Scientist: The target is coproporphyrinogen III oxidase from Bacillales, or possibly one domain of it: MSLEHEFYLIPNTVDVKDFWVLRENNNSVIDSVVIHDDLIQYIFDSLEWIPSKNPALRGTPAGQGLNYHGVTLFDKHSSPTLERVFSSWKDLFKNSPIILELTGEFVYDENDEILGTYEKLVFNRDEVIKLFEKIISMSVKIAKGDCYLYHCGI

The starting design is a 93-residue minibinder: RKVKESELKAFASEVFEKYRDNYAAAETSTDAFYVKKEALNEVLRKAKELGWSRRESDKSAGYAAALAAEFYKGRDEEIAEHFRKTAERLLSN

This is the structural model for those sequences.
């Protein structure tokens, strides 16, 4: 079982309060993409710059970033920053070898409280670019204001 | 320096107890899921303040989700199963 973030493009007519519970059987989903948590964590600081909303909270001021353990709503106001952030990462990763190696978090050796190593994160570069292109495509679609990009965290 | 398992569990218990009344007051499964969202994001926020790694934070959040799952056993088995799966995912990382 892996830790993955799910992103759903949905019409703005969908009841966002209930979507998370019903998402597996919701036929209103226009498009979707799943991104591994290791990759989300790697780029996480940049995701904090993207305007967002908590779909569960009535009257809450506009926020920023992902609700890592909950749900996040991206709307037309998110679109420019969402597009630019993911395009920038896509363009950066195009410079890497086909085997994209990134440095993750420090992981302690089993049975050791001090010693360990930094985790090596290994992805196929072109697969990562395709995931980011999907997010970029959906970010363009929400610009019209008739759709949301709905994020389900881990 | 690695955070001890007992500390991760103790913090998870503290968070679960903070939100216990909110879980009990939830009238629908949707309400219960939003309480989970608030509780687990509080774990993340506090873990960042304490300097815990992502994996340590996820593990503590997983313990908190497991306590919520136990709370719903005998009350609402569908919610209990959902929280158990959340805990399983977080603890297996």

Where do they meet?

Colleague: The binder's second helix runs from target Trp20 and Val21 to the target loop carrying Tyr68, His69 and Gly70. Its third helix faces acidic target residues, including Asp37, Asp38 and Glu119. Its N-terminus lies along target Tyr108, and its C-terminal end meets target Leu3 and Ile154. All structures here, and all verdicts on binding, are computed rather than measured.

Scientist: For the first round, suppose I say D58E would impair recognition of the target. True?

Colleague: True, predicted recognition is severely impaired. Binder Asp58, in the third helix, hydrogen-bonds to target Tyr68 but sits near the like charge of target Asp37. With glutamate, no reliable complex emerges. The longer side chain may push its negative charge closer to that acid.

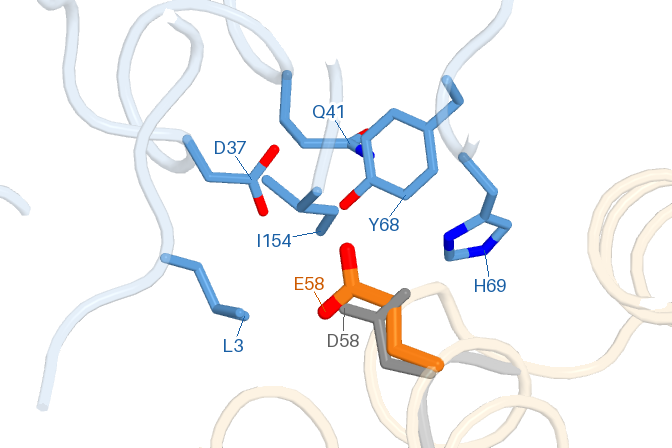
D58E laid onto the earlier pose, with the old side chain gray, the new one orange and target residues, including Asp37 and Tyr68, blue. Only one of the repeated predictions is pictured each time, with dashes for its possible hydrogen bonds; the discussion ignores those that don't recur across predictions.

Scientist: Can you tell me whether R54M damages the interface?

Colleague: No, binding likely holds, and the start remains the current lead. Binder Arg54, also in the third helix, forms salt bridges with target Asp37 and Asp38. Methionine gives those up, keeps the contact with target Gln41 and the backbone hydrogen bond to target Glu105, and settles against target Tyr68. New packing may offset the lost charge pairs.

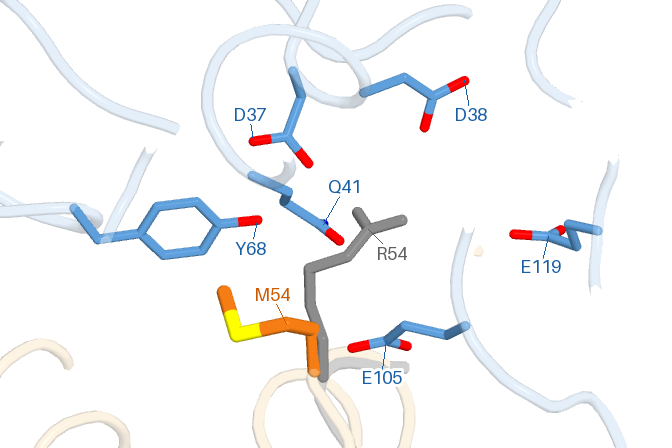
R54M with target Asp37, Asp38, Gln41, Tyr68 and Glu105.

Scientist: Imagine a version that differs only by D58I. How would its affinity compare?

Colleague: Its predicted affinity is far higher, and it becomes the current lead. Isoleucine trades the hydrogen bond to target Tyr68 for contact with target Leu3, and removes the negative charge beside target Asp37. This spot seems to suit a nonpolar side chain much better than an acid.

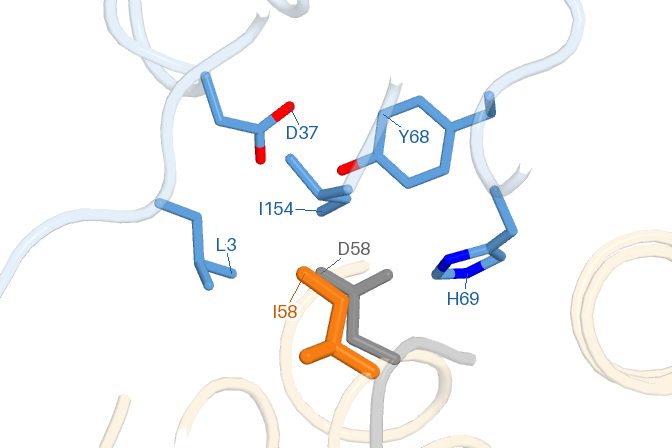
D58I with target Leu3, Asp37, Tyr68 and Ile154.

Scientist: What happens to affinity when R54A and I58F are introduced together?

Colleague: It is predicted to fall steeply. The binder has no dependable placement. Alanine cannot make arginine's salt bridges to target Asp37 and Asp38, and phenylalanine may be too bulky beside target Leu3. Either substitution could be responsible.

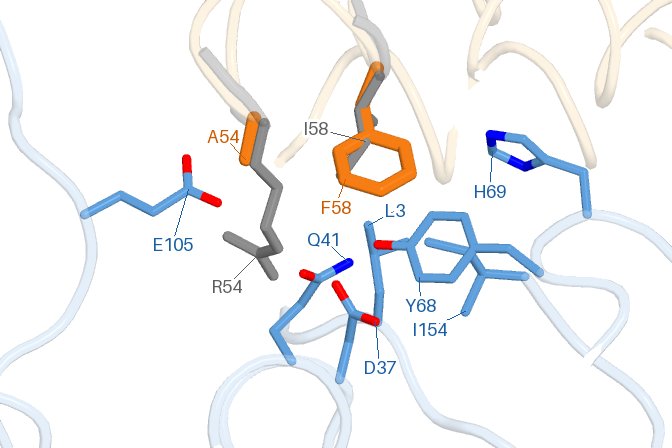
R54A and I58F laid onto the earlier pose, with target Leu3, Asp37, Gln41 and Tyr68.

Scientist: Rate K2I with R55I as a modification to binding.

Colleague: Very harmful, by prediction. In the binder's N-terminal loop, Ile2 still rests against target Tyr108 and Glu113, but the backbone hydrogen bond to the latter disappears. In the third helix, binder Arg55 leans on target Val107 and pairs with target Glu119, whereas isoleucine only grazes them. Both polar losses could matter.

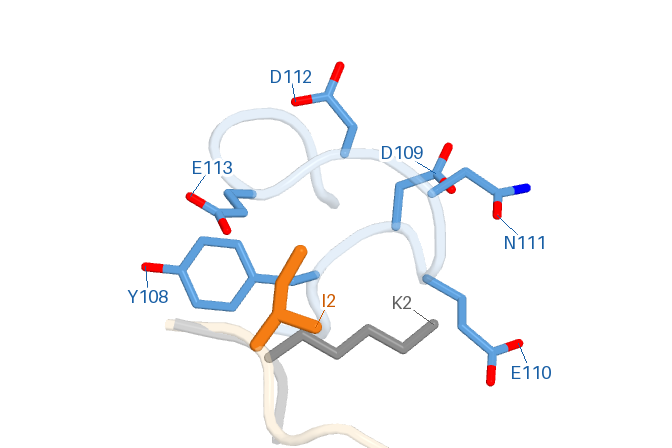
K2I with target Tyr108 through Glu113.

Scientist: E38I would impair recognition. True?

Colleague: True, modelled recognition is weaker. Binder Glu38, in the second helix, only brushes target Gly59, and isoleucine finds no lasting partner. Elsewhere contacts come and go, with binder Asn41 losing a hydrogen bond to target Asn67, but those at position 38 don't explain the decline.

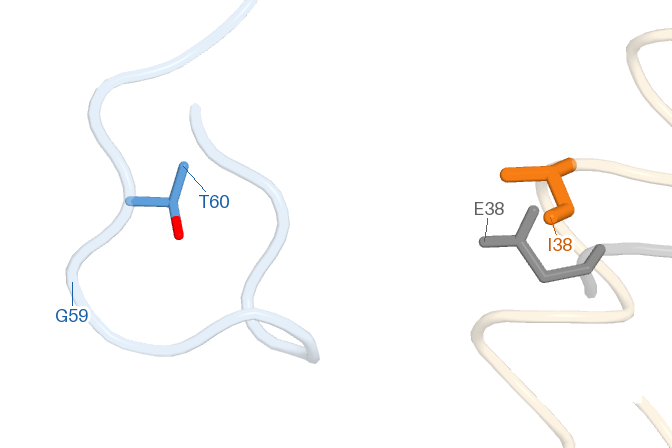
E38I with target Gly59 and Thr60.

Scientist: Do R89F and N93R together damage the interface?

Colleague: Yes, binding is expected to suffer badly. Binder Arg89, in the fourth helix, and the terminal Asn93 both touch target Leu3, and Asn93 also hydrogen-bonds to the backbone of target Met1. The variant yields no trustworthy complex, so its new contacts are unknown.

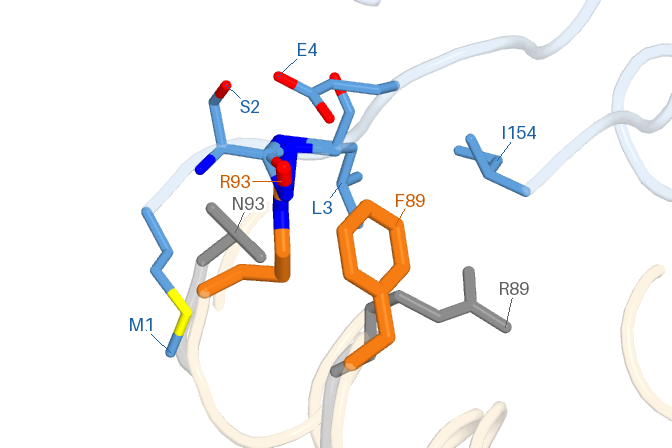
R89F and N93R with target Met1, Leu3 and Ile154.

Scientist: Imagine the current lead with only N93R. How would it compare?

Colleague: Predicted affinity is comparable, so the substitution isn't kept. Binder Arg93 stays against target Leu3 and exchanges the bond to target Met1 for a salt bridge with target Asp38. That tolerance points to R89F, alone or in combination, as the trouble in the previous round.

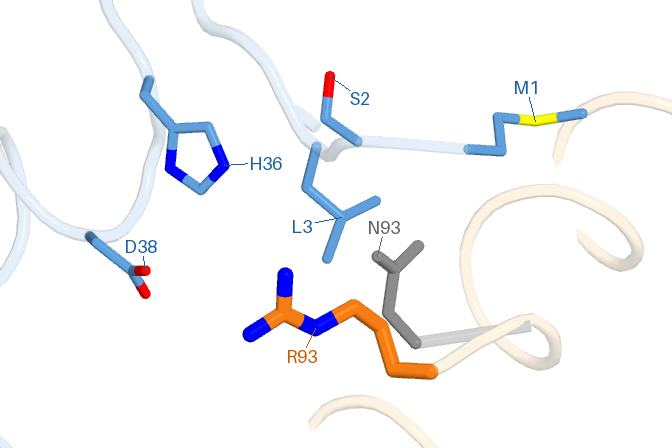
N93R with target Met1, Leu3 and Asp38.

Scientist: What happens to affinity with F33V and I58M?

Colleague: Computed affinity falls. Binder Phe33, in the second helix, spans target Trp20 and Val21, while the smaller valine reaches only the tryptophan. Binder Met58 meets target Tyr68 and Ile154 in place of Leu3, and the whole binder shifts. Lost aromatic surface and a changed fit at position 58 are both plausible causes.

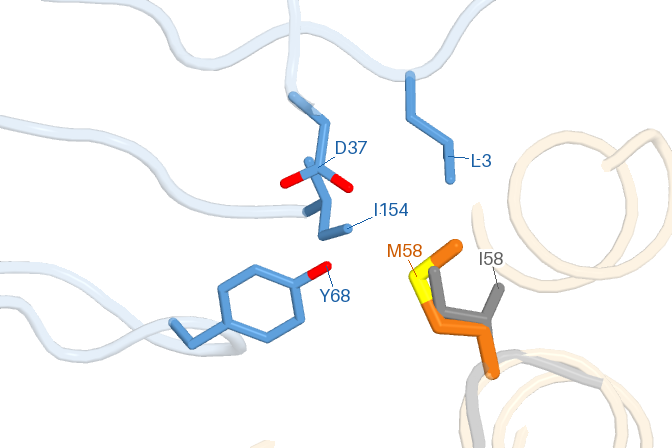
I58M with target Leu3, Tyr68 and Ile154.

Scientist: How would you rate S29L with R54M?

Colleague: Beneficial, by prediction, and both enter the current lead. In the second helix, binder Ser29 has no stable partner, but leucine reaches target Trp20, as does binder His82 now. Binder Met54 again swaps salt bridges for packing against target Tyr68. Covering the tryptophan may supply the gain, since R54M was neutral earlier, but that comparison had Asp58 in place, so the credit stays with the pair.

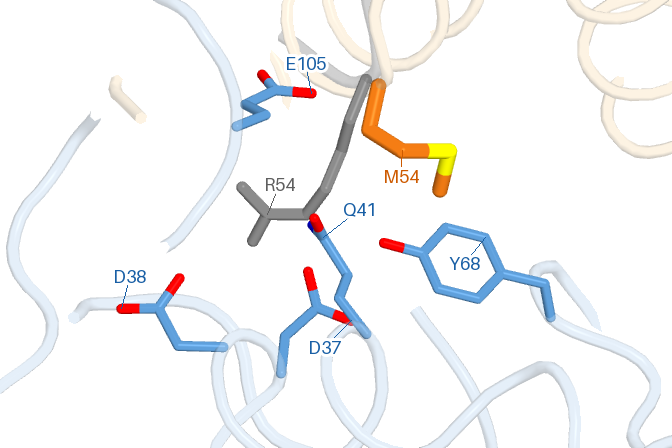
R54M with target Asp37, Asp38, Gln41 and Tyr68.

Scientist: N41S would impair recognition. Is that true?

Colleague: Not true; predicted recognition stays steady, and the current lead stands. Binder Asn41, in the second helix, lies against target His69 and hydrogen-bonds to its backbone. The shorter serine hardly reaches it, which suggests that this bond contributes little overall.

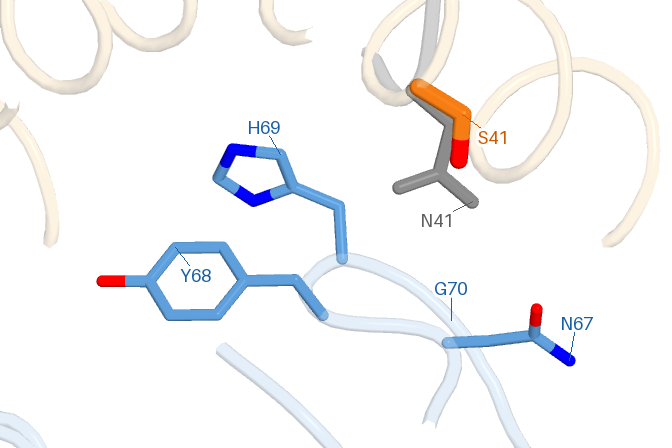
N41S with target Asn67 through Gly70.

Scientist: Could you tell me whether M54L damages the interface?

Colleague: Yes, binding is predicted to suffer. Like methionine, leucine touches target Gln41 and Tyr68 and keeps the backbone bond to target Glu105, so the contacts offer no explanation. Perhaps its branched shape fits less comfortably than flexible methionine or arginine.

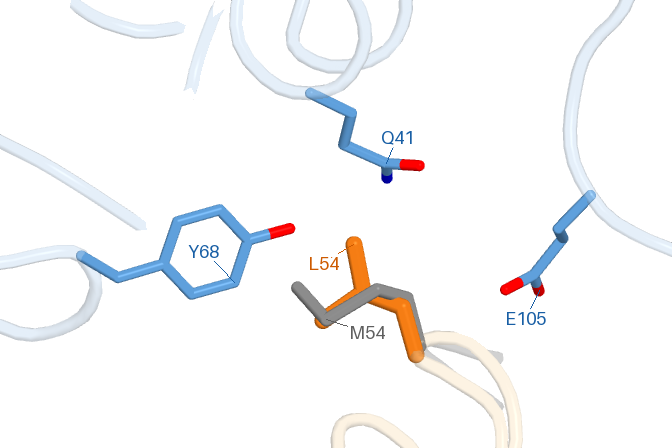
M54L with target Gln41, Tyr68 and Glu105.

Scientist: Picture a version differing only by E38N. How would its affinity compare?

Colleague: It is roughly unchanged in the prediction, so binder Glu38 stays. Neither side chain holds on to the target. Given the result with isoleucine, this position may simply prefer a polar residue.

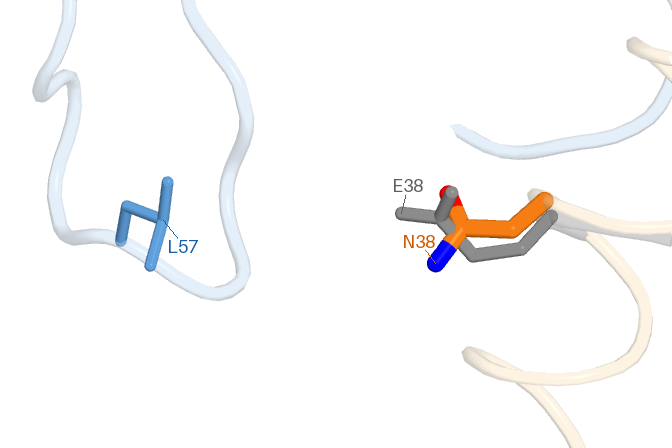
E38N with target Leu57.

Scientist: What happens when S53V and L90A are introduced?

Colleague: Predicted affinity drops sharply. No convincing bound arrangement remains. Binder Ser53, in the loop before the third helix, only skims target Glu105, while binder Leu90, in the fourth helix, nestles among target Leu3, His69 and Ile154. Alanine could leave a gap there, though valine might also disturb the loop.

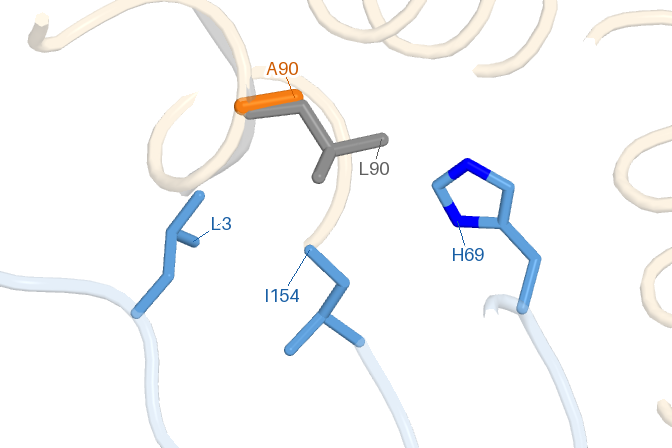
L90A laid onto the earlier pose, with target Leu3, His69 and Ile154.

Scientist: Rate K48V for binding.

Colleague: Very harmful, according to the prediction. Binder Lys48, in the second helix, makes only glancing contact with target Phe44, which doesn't explain why the variant cannot be placed reliably. Valine is a poor helix former, so the cost may lie in the binder's own fold.

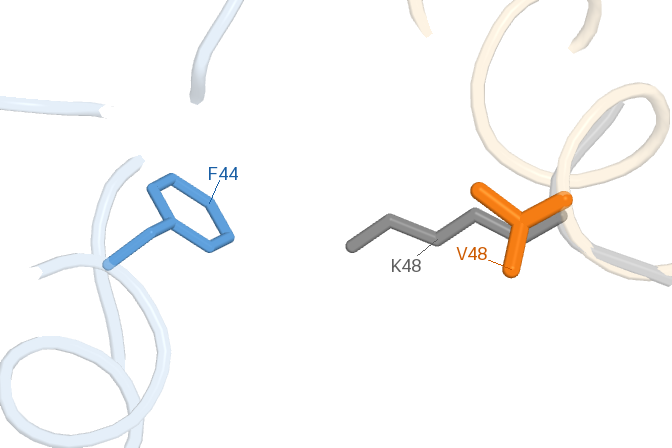
K48V laid onto the earlier pose, with target Phe44.

Scientist: K37Q would impair recognition. True?

Colleague: Not true; predicted recognition improves, making this the current lead. Binder Lys37, in the second helix, rests on target Gly70. Glutamine keeps that contact, adds one with target Asn67 and hydrogen-bonds to the backbone of target Val71. A neutral amide appears to match this stretch of backbone better than a charged amine.

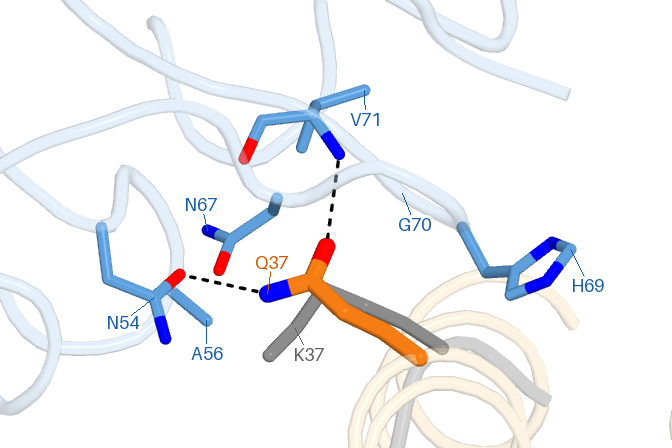
K37Q with target Asn67, Gly70 and Val71.

Scientist: Does K2R damage the interface?

Colleague: No, binding is expected to hold, and binder Lys2 stays. Arginine preserves the packing and backbone hydrogen bonds with target Tyr108 and Glu113, and bonds to the backbone of target Asp109 and Asp112 instead of Glu110. Either long, positive side chain seems to suit this acidic loop.

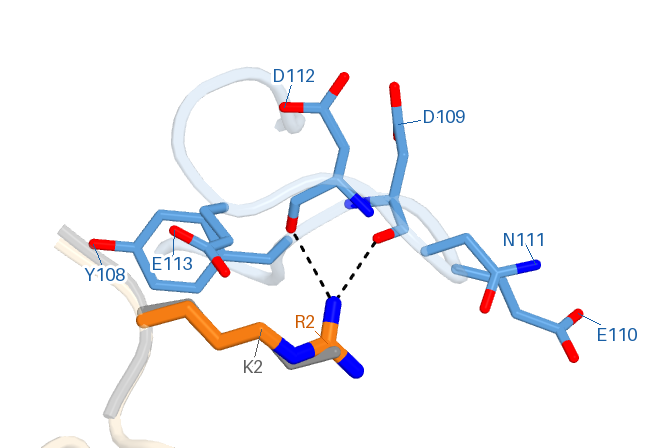
K2R with target Tyr108 through Glu113.

Scientist: Which design ranks best overall?

Colleague: The one carrying S29L, K37Q, R54M and D58I, predicted to bind far better than the start, with a confidently modelled interface: RKVKESELKAFASEVFEKYRDNYAAAETLTDAFYVKQEALNEVLRKAKELGWSMRESIKSAGYAAALAAEFYKGRDEEIAEHFRKTAERLLSN

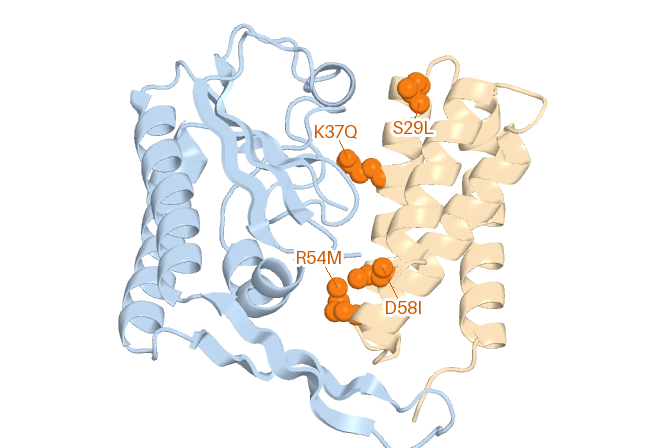
The final complex, with the target pale blue, the binder pale orange and side chains that differ from the start as orange spheres.

Scientist: So what does this target want from a binder?

Colleague: The predictions most clearly favor isoleucine at binder position 58, against target Leu3, Tyr68 and Ile154. They also favor glutamine at 37 for the backbone of target Val71, and leucine at 29 on target Trp20 together with flexible methionine at 54 on target Tyr68. Paired substitutions suggest, less firmly, keeping the binder's aromatic Phe33, hydrophobic Leu90 and Arg89, plus positive residues at 2 and 55 facing the target's acids.

They disfavor an acid at binder position 58, leucine at 54, isoleucine at 38 and valine at 48, even though those last two positions scarcely meet the target.